The target was the TPD1 protein homolog 1-like sequence from Prosopis.

Target: MAIAALVLQGGENFQEMVKVKGDLACSSDFVNANTTGPVGTLPSGTPVFFVTITNICPSNCRISNLYLKCESFTSEIPISPNVFRRVGPNDCLVNDGLPIGIGNVVTFEYAHPHIFNLSVLSLRCLS

Starting antibody Fv, numbered sequentially along each chain: VH: QVQLKESGPGLVAPSQSLSITCTVSGFSFTSPADNWVRQPPGKGLEWLGMIFSLGLTYYNSALKSRLSISKDNSKSQVFLKMNSLHTDDTARYYCARVLNAGMAYWGQGTTLTVSS VL: DIQMTQSPASLSASVGETVTITCRASGNVSDFLAWYQQKQGKSPQLLVYYASSLADGVPSRFSGSGSGTQYSLKINSLQPEDFGSYYCQHNYGGTATFGGGTKLEIK

A model of the two together, with the target as the first chain:
Amino acid sequence: MAIAALVLQGGENFQEMVKVKGDLACSSDFVNANTTGPVGTLPSGTPVFFVTITNICPSNCRISNLYLKCESFTSEIPISPNVFRRVGPNDCLVNDGLPIGIGNVVTFEYAHPHIFNLSVLSLRCLS
Amino acid sequence: QVQLKESGPGLVAPSQSLSITCTVSGFSFTSPADNWVRQPPGKGLEWLGMIFSLGLTYYNSALKSRLSISKDNSKSQVFLKMNSLHTDDTARYYCARVLNAGMAYWGQGTTLTVSS
Amino acid sequence: DIQMTQSPASLSASVGETVTITCRASGNVSDFLAWYQQKQGKSPQLLVYYASSLADGVPSRFSGSGSGTQYSLKINSLQPEDFGSYYCQHNYGGTATFGGGTKLEIK
Repeated sequence: MAIAALVLQGGENFQEMVKVKGDLACSSDFVNANTTGPVGTLPSGTPVFFVTITNICPSNCRISNLYLKCESFTSEIPISPNVFRRVGPNDCLVNDGLPIGIGNVVTFEYAHPHIFNLSVLSLRCLS
Repeated sequence: QVQLKESGPGLVAPSQSLSITCTVSGFSFTSPADNWVRQPPGKGLEWLGMIFSLGLTYYNSALKSRLSISKDNSKSQVFLKMNSLHTDDTARYYCARVLNAGMAYWGQGTTLTVSS
Repeated sequence: DIQMTQSPASLSASVGETVTITCRASGNVSDFLAWYQQKQGKSPQLLVYYASSLADGVPSRFSGSGSGTQYSLKINSLQPEDFGSYYCQHNYGGTATFGGGTKLEIK
């Protein structure tokens, strides 16, 4: 099992691949979605991964309507729908779409045979 | 800097119960599983149990009937309780935090002596 | 619980030598295996995780290898600061059992 580190590369080409919604200079770079693990295994042998999603907005903006690309995400252990849930084929909603303040972290754990590369699909920046 | 610190009673009589607290301090961008490990004097490491971030727990099967691990995320604390203490439970007790399939952060440990 | 059999229990070697410590698991641990160093009077320190990945700051003379039920820690070109105790530990099947340890003494 490889350590998965999501490296966000800032740049105009990367920003063009991600839907960005908001009133000001909003960017997917304002969200750090990091997965640590495996942090353990279940009795079934299934590895457990720990996800942190942090608002790192440099202008102290709040982040709402945060959606991640989540591929075929599934989990053997349940995740509270208010924290993280699928809303489309490759589209998962974070924090029920509610605003995440600067420096605040949304966390959850999932159990799956392999790590998922969770990356920002779209967001909204609020002043 | 992330730091773990155990605190406990030091000396306890046989048949009594142990409570040890692990307090996590410093900046941390992750809060993965926390583990309890003990080491009797002059002996090796013995895993006691773990608690995942959301509260799911697993225990060393030989000790499971006497152990309880819980946590209070709002205080960044993890708790170990052990009932029916015996002199063989004399050990240094550590908390440790797993990151990438390894216990990357360890407390300094706290010594428990079980003696009449 | 999967048990770890670690060998040798003690080992004496000279600076500059290469040593290997082994662990055998009683069941497949699927590379969920870590190695730790413990200096006398100190907390354990992570050396290797996920069988072969070096922890931050660990010298490249340390390496982990193996799969399934057989794992090894190799220390090339021993240095005086390498003496102490070494432990393997699996994190598979909901438990996290340690091996019995190896005390490494440097001559």

All structures and binding effects were computed rather than measured, and they may be mistaken.

## Trial 1: VH V98W

In simulations of the complex, the VH V98W variant was predicted to bind far less favorably than the starting Fv, which remained the working design. The valine, in CDR-H3, had rested against target V39. No reliable pose emerged with tryptophan, whose indole was probably too large for this hydrophobic contact.

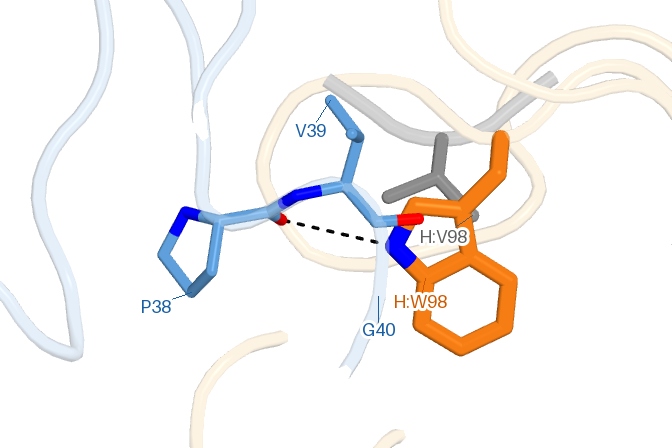
VH V98W near target P38, V39 and G40, with the old side chain gray, the new one orange and the target blue. In every panel, a dashed line is a polar contact in that particular model; a bond that most other predictions lack is treated as absent in the text.

## Trial 2: VH L56R

With VH L56R, the predicted affinity stayed about where it was. The CDR-H2 leucine had only grazed target L42, whereas the longer arginine lay against target I77. The new contact brought no evident advantage, and leucine was kept.

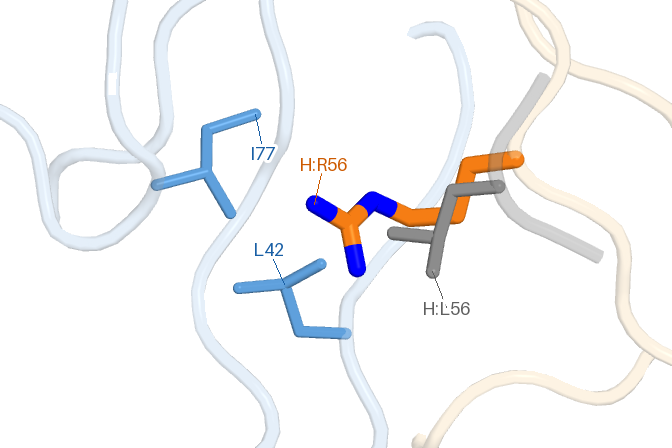
VH L56R with target L42 and I77.

## Trial 3: VL Y49T

The framework mutation VL Y49T appeared in the model to leave binding unaffected. Neither residue made lasting contact with the target, which probably explained why the ring was dispensable. The working design was unchanged.

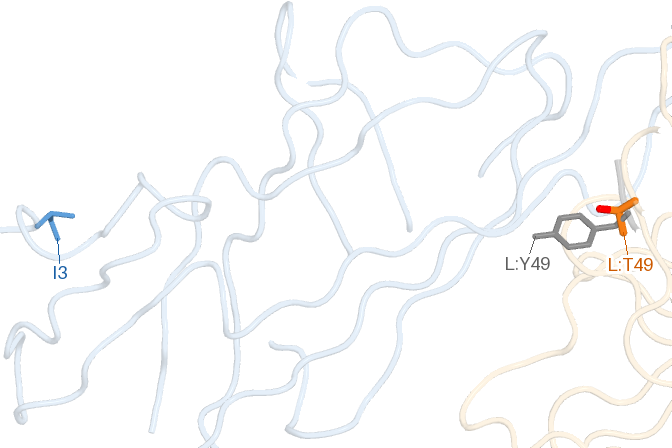
VL Y49T with target I3.

## Trial 4: VH F29L

The VH F29L variant was computed to bind about as favorably as the working design and was not adopted. The CDR-H1 phenylalanine had brushed target T52, and the smaller leucine made no persistent contact. At this stage there was apparently little to lose.

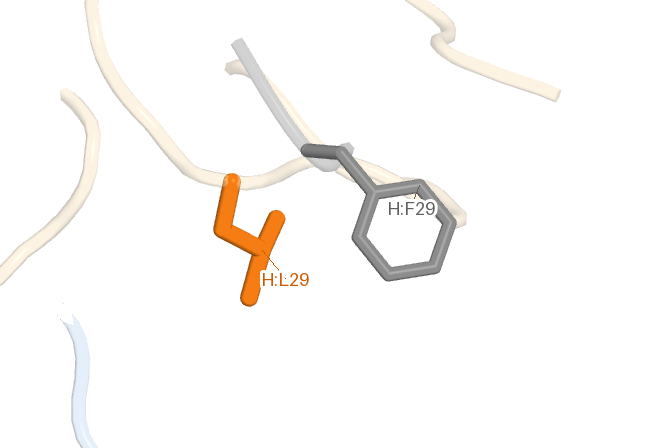
VH F29L, with the old binder laid onto the new pose and no target residue close enough to draw.

## Trial 5: VH P32G

With VH P32G, the predicted affinity rose, and this variant became the working design. The CDR-H1 proline had packed against target V39 and F50, while glycine only skimmed V39. Elsewhere, VH L54 gained a contact with target E109. Removing the rigid ring may have let the neighboring loops settle more favorably, outweighing the lost packing.

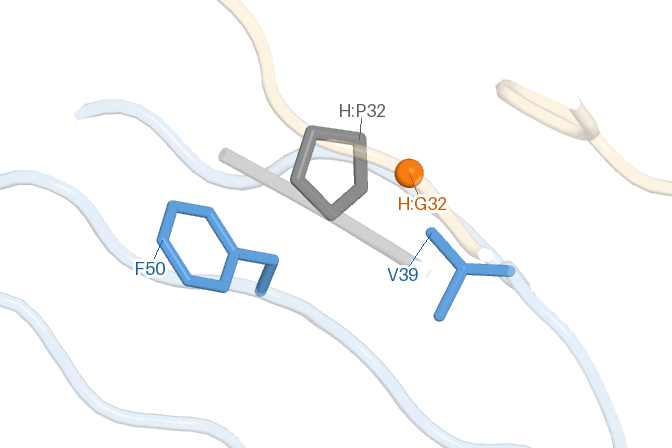
VH P32G with target V39 and F50.

## Trial 6: VH F52Y

Modeling VH F52Y suggested essentially unaltered binding, so phenylalanine stayed. Both rings, in CDR-H2, covered target V39, G40 and V48. Tyrosine also reached target E109 and hydrogen-bonded to the backbone of target T41, but VH L54 lost its E109 contact. These changes may have offset each other.

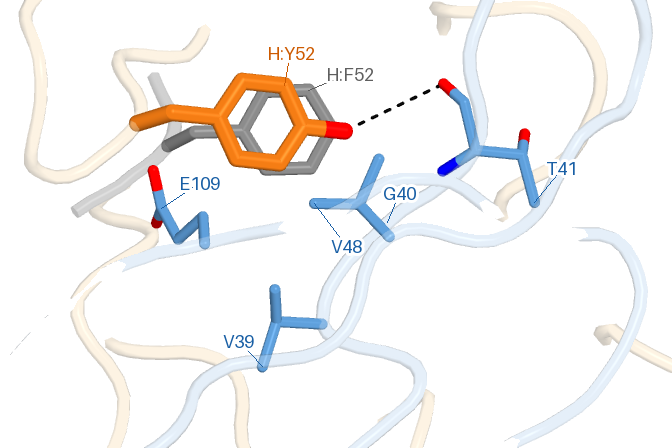
VH F52Y with target V39, G40, T41, V48 and E109.

## Trial 7: VH T30P

In simulations, the VH T30P variant was predicted to bind more favorably than the working design and replaced it, with VH P32G retained. Threonine had lightly touched target T36, and proline was similarly marginal at target F50. The adjacent VH F29, however, now packed against target T52. Because proline restricts the backbone, it may have held CDR-H1 in a shape that presented this ring better.

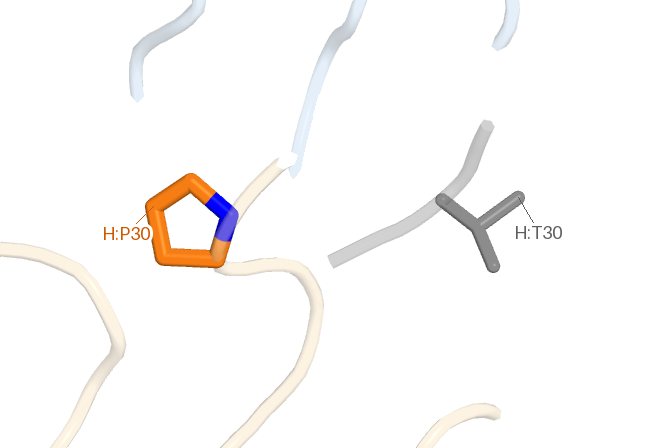
VH T30P, with the old binder laid onto the new pose and no target residue near enough to show.

## Trial 8: VL N91Y

With VL N91Y, the predicted affinity fell sharply, and the mutation was discarded. This CDR-L3 position kept its backbone hydrogen bond to target T41, but VH A101 lost its backbone pairing with target P38. VH L99 traded packing on target T36 for a hydrogen bond, and VH L54 left target F108. The bulky ring probably disturbed the neighboring CDR-H3.

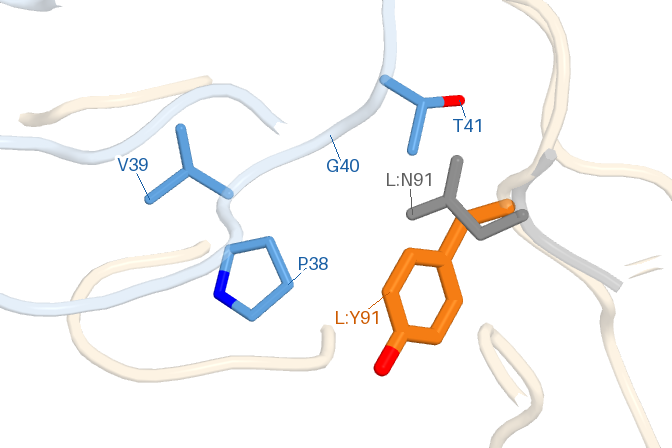
VL N91Y with target P38, V39, G40 and T41.

## Trial 9: VL G94W

VL G94W appeared to impair modeled binding severely and was also set aside. The CDR-L3 glycine had formed backbone hydrogen bonds with target T41 and L42. The variant yielded no trustworthy pose, but such a close main-chain approach plausibly left no room for tryptophan.

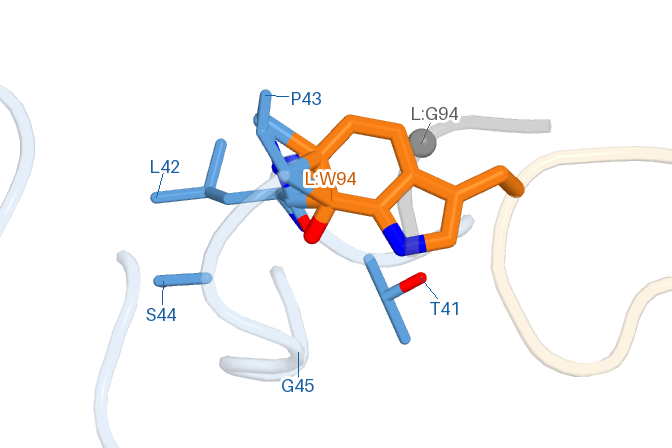
VL G94W beside target T41 through G45.

## Trial 10: VH A33Q

The VH A33Q variant was computed to bind less favorably than the working design, so alanine stayed. In CDR-H1, glutamine preserved the packing on target V39 and added a hydrogen bond to its backbone. Despite further contacts gained elsewhere, VH L99 lost its hold on target T36 and G37, and VH L54 on target F108. Accommodating the longer side chain seemed to cost more than it returned.

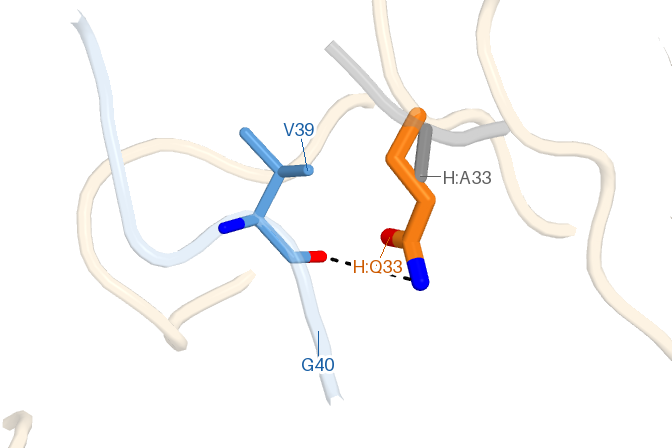
VH A33Q with target V39 and G40.

## Trial 11: VH N100I

With VH N100I, the predicted affinity held roughly steady, and the working design stood. The CDR-H3 asparagine had by now only a faint contact with target G37 and P38. Isoleucine packed against G37, suggesting that a polar group was not essential here.

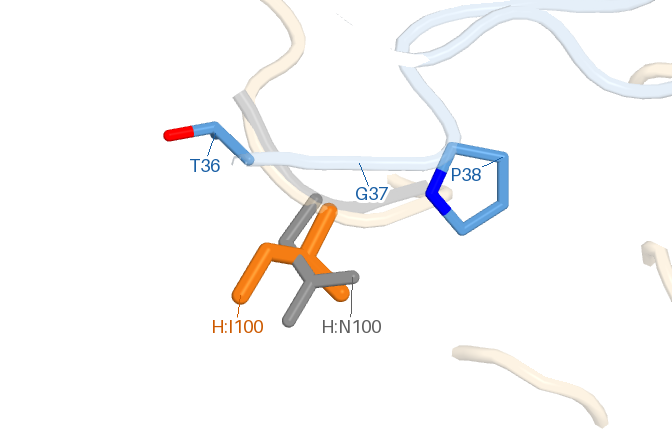
VH N100I with target T36, G37 and P38.

## Trial 12: VH N100S

In the model, VH N100S appeared to impair binding and was rejected. Serine replaced asparagine's faint contacts with a hydrogen bond to the backbone of target G37, while VH F29 came away from target T52. Since isoleucine had been tolerated, side-chain size may have mattered more than polarity, though the local contacts did not explain the decline.

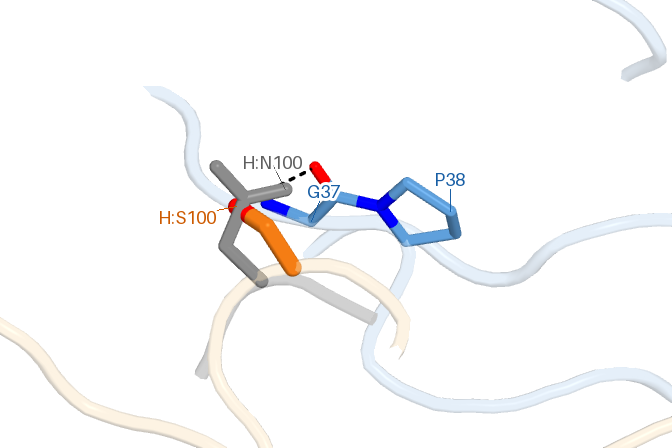
VH N100S with target G37 and P38.

## Trial 13: VL G93A

In simulations, the VL G93A variant was predicted to bind about as favorably as the working design, which kept its glycine. The CDR-L3 backbone hydrogen bond to target T41 survived, the new methyl group met target P43, and VH S53 gained packing on target E109. There was apparently room for a small side chain, but little reward.

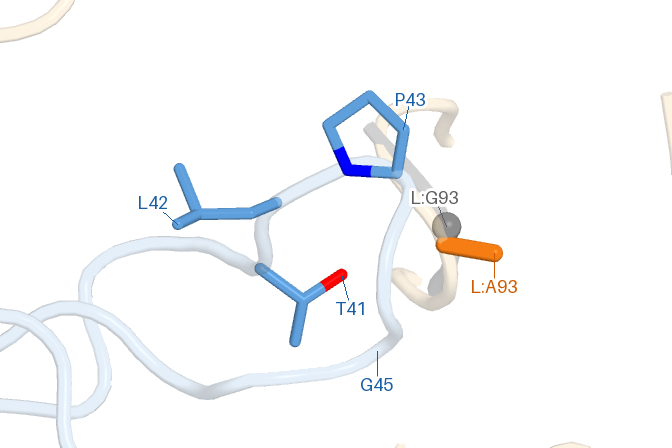
VL G93A with target T41, L42, P43 and G45.

## Trial 14: VH L99Y

With VH L99Y, the predicted affinity fell, so leucine was retained. Both residues lay against target T36, but only leucine paired its backbone with target G37. VH F29 and VH L54 also lost contact with target T52 and E109, respectively. The larger ring may have pulled CDR-H3 out of alignment.

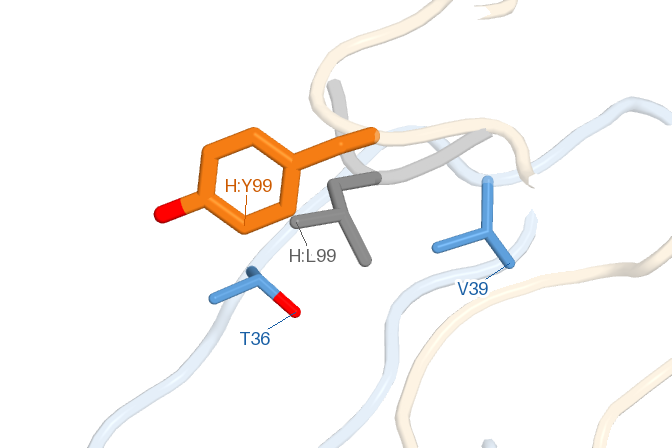
VH L99Y with target T36 and V39.

## Trial 15: VH G32Y

Modeling VH G32Y indicated weaker binding, and glycine remained. Tyrosine packed against target F50, which glycine had scarcely reached, and VH F52 and VH S53 gained contacts with target E109. However, VH S31 lost target F50 and VH L54 lost target F108. As with proline, filling this position seemed to hinder the fit of nearby residues.

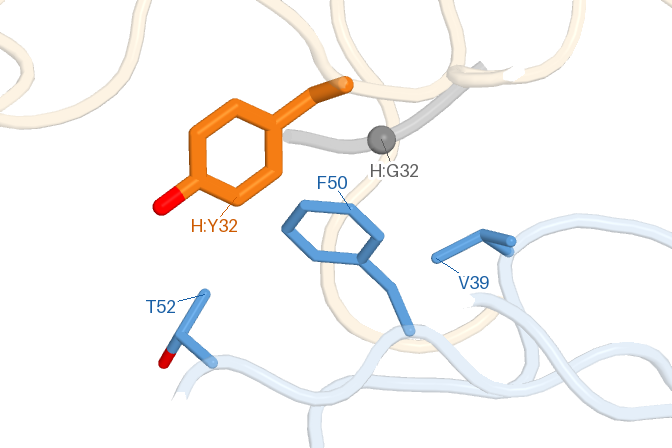
VH G32Y with target V39, F50 and T52.

## Trial 16: VH F52Q

The VH F52Q variant was computed to bind far less favorably than the working design and was dropped. Phenylalanine had covered target V39, G40 and V48, and with glutamine no dependable pose was found. Given that tyrosine had been tolerated, this nonpolar patch probably needed a broad ring face that a flexible amide could not supply.

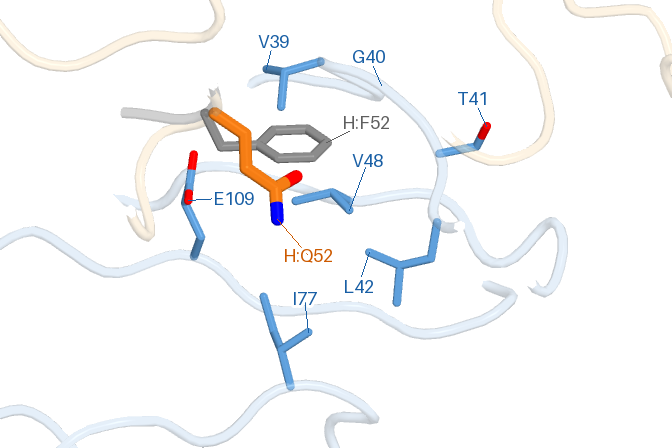
VH F52Q, with the variant laid onto the earlier design's pose, near target V39, G40, V48 and E109.

## Trial 17: VH S31I

With VH S31I, the predicted affinity was little changed, and serine was kept. The CDR-H1 serine had contacted target F50, and isoleucine reached both F50 and target T36. The added hydrophobic surface was accommodated without evident benefit.

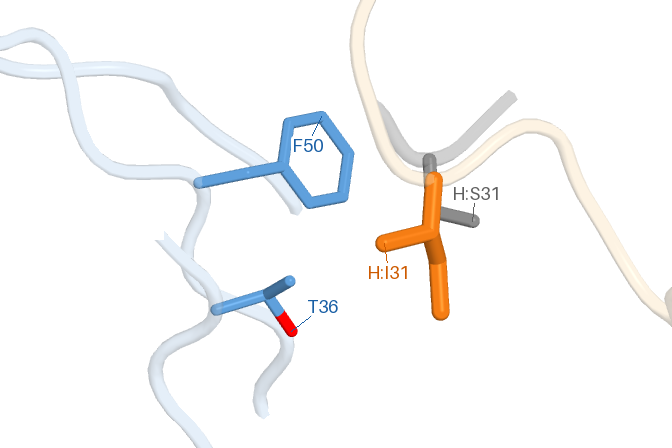
VH S31I with target T36 and F50.

## What the predictions favored

The best design carried VH T30P/P32G and was predicted to bind far more favorably than the starting Fv, although its interface was modeled with only moderate confidence.

Final sequence: VH: QVQLKESGPGLVAPSQSLSITCTVSGFSFPSGADNWVRQPPGKGLEWLGMIFSLGLTYYNSALKSRLSISKDNSKSQVFLKMNSLHTDDTARYYCARVLNAGMAYWGQGTTLTVSS VL: DIQMTQSPASLSASVGETVTITCRASGNVSDFLAWYQQKQGKSPQLLVYYASSLADGVPSRFSGSGSGTQYSLKINSLQPEDFGSYYCQHNYGGTATFGGGTKLEIK

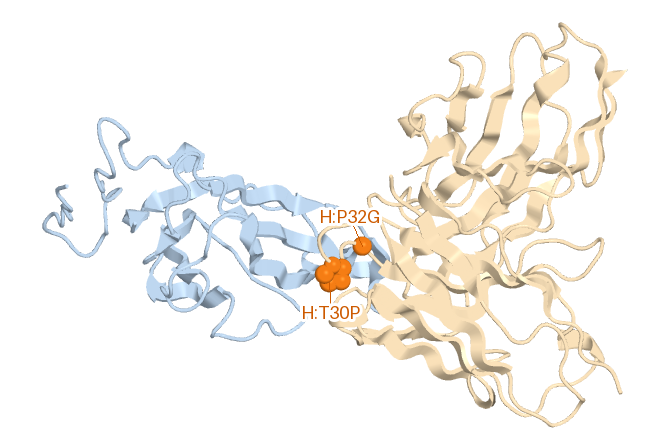
The final complex, with the target pale blue, the binder pale orange and the side chains that differ from the start as orange spheres.

The predictions favored close backbone recognition of target T36 through L42. VH L99 and VH A101 paired with target G37 and P38, while VL N91, VL G93 and VL G94 bonded to target T41. Around target V39, the preferred side chains were compact at VH A33 and VH V98 and aromatic at VH 52. VL F32 packed against target P38, T41 and P47, although no mutation tested its role.

In CDR-H1, the models preferred proline at VH 30 and glycine at VH 32, apparently for their effects on loop shape. In that setting, VH F29 lay against target F50, T52 and V105, and VH L54 against target F108 and E109.

The predictions argued against large rings at VH 32, VH 98, VH 99, VL 91 and VL 94, glutamine at VH 33 or VH 52, and serine at VH 100. An added contact or hydrogen bond was seldom enough, and preserving the backbone pairing and surrounding fit appeared to matter more.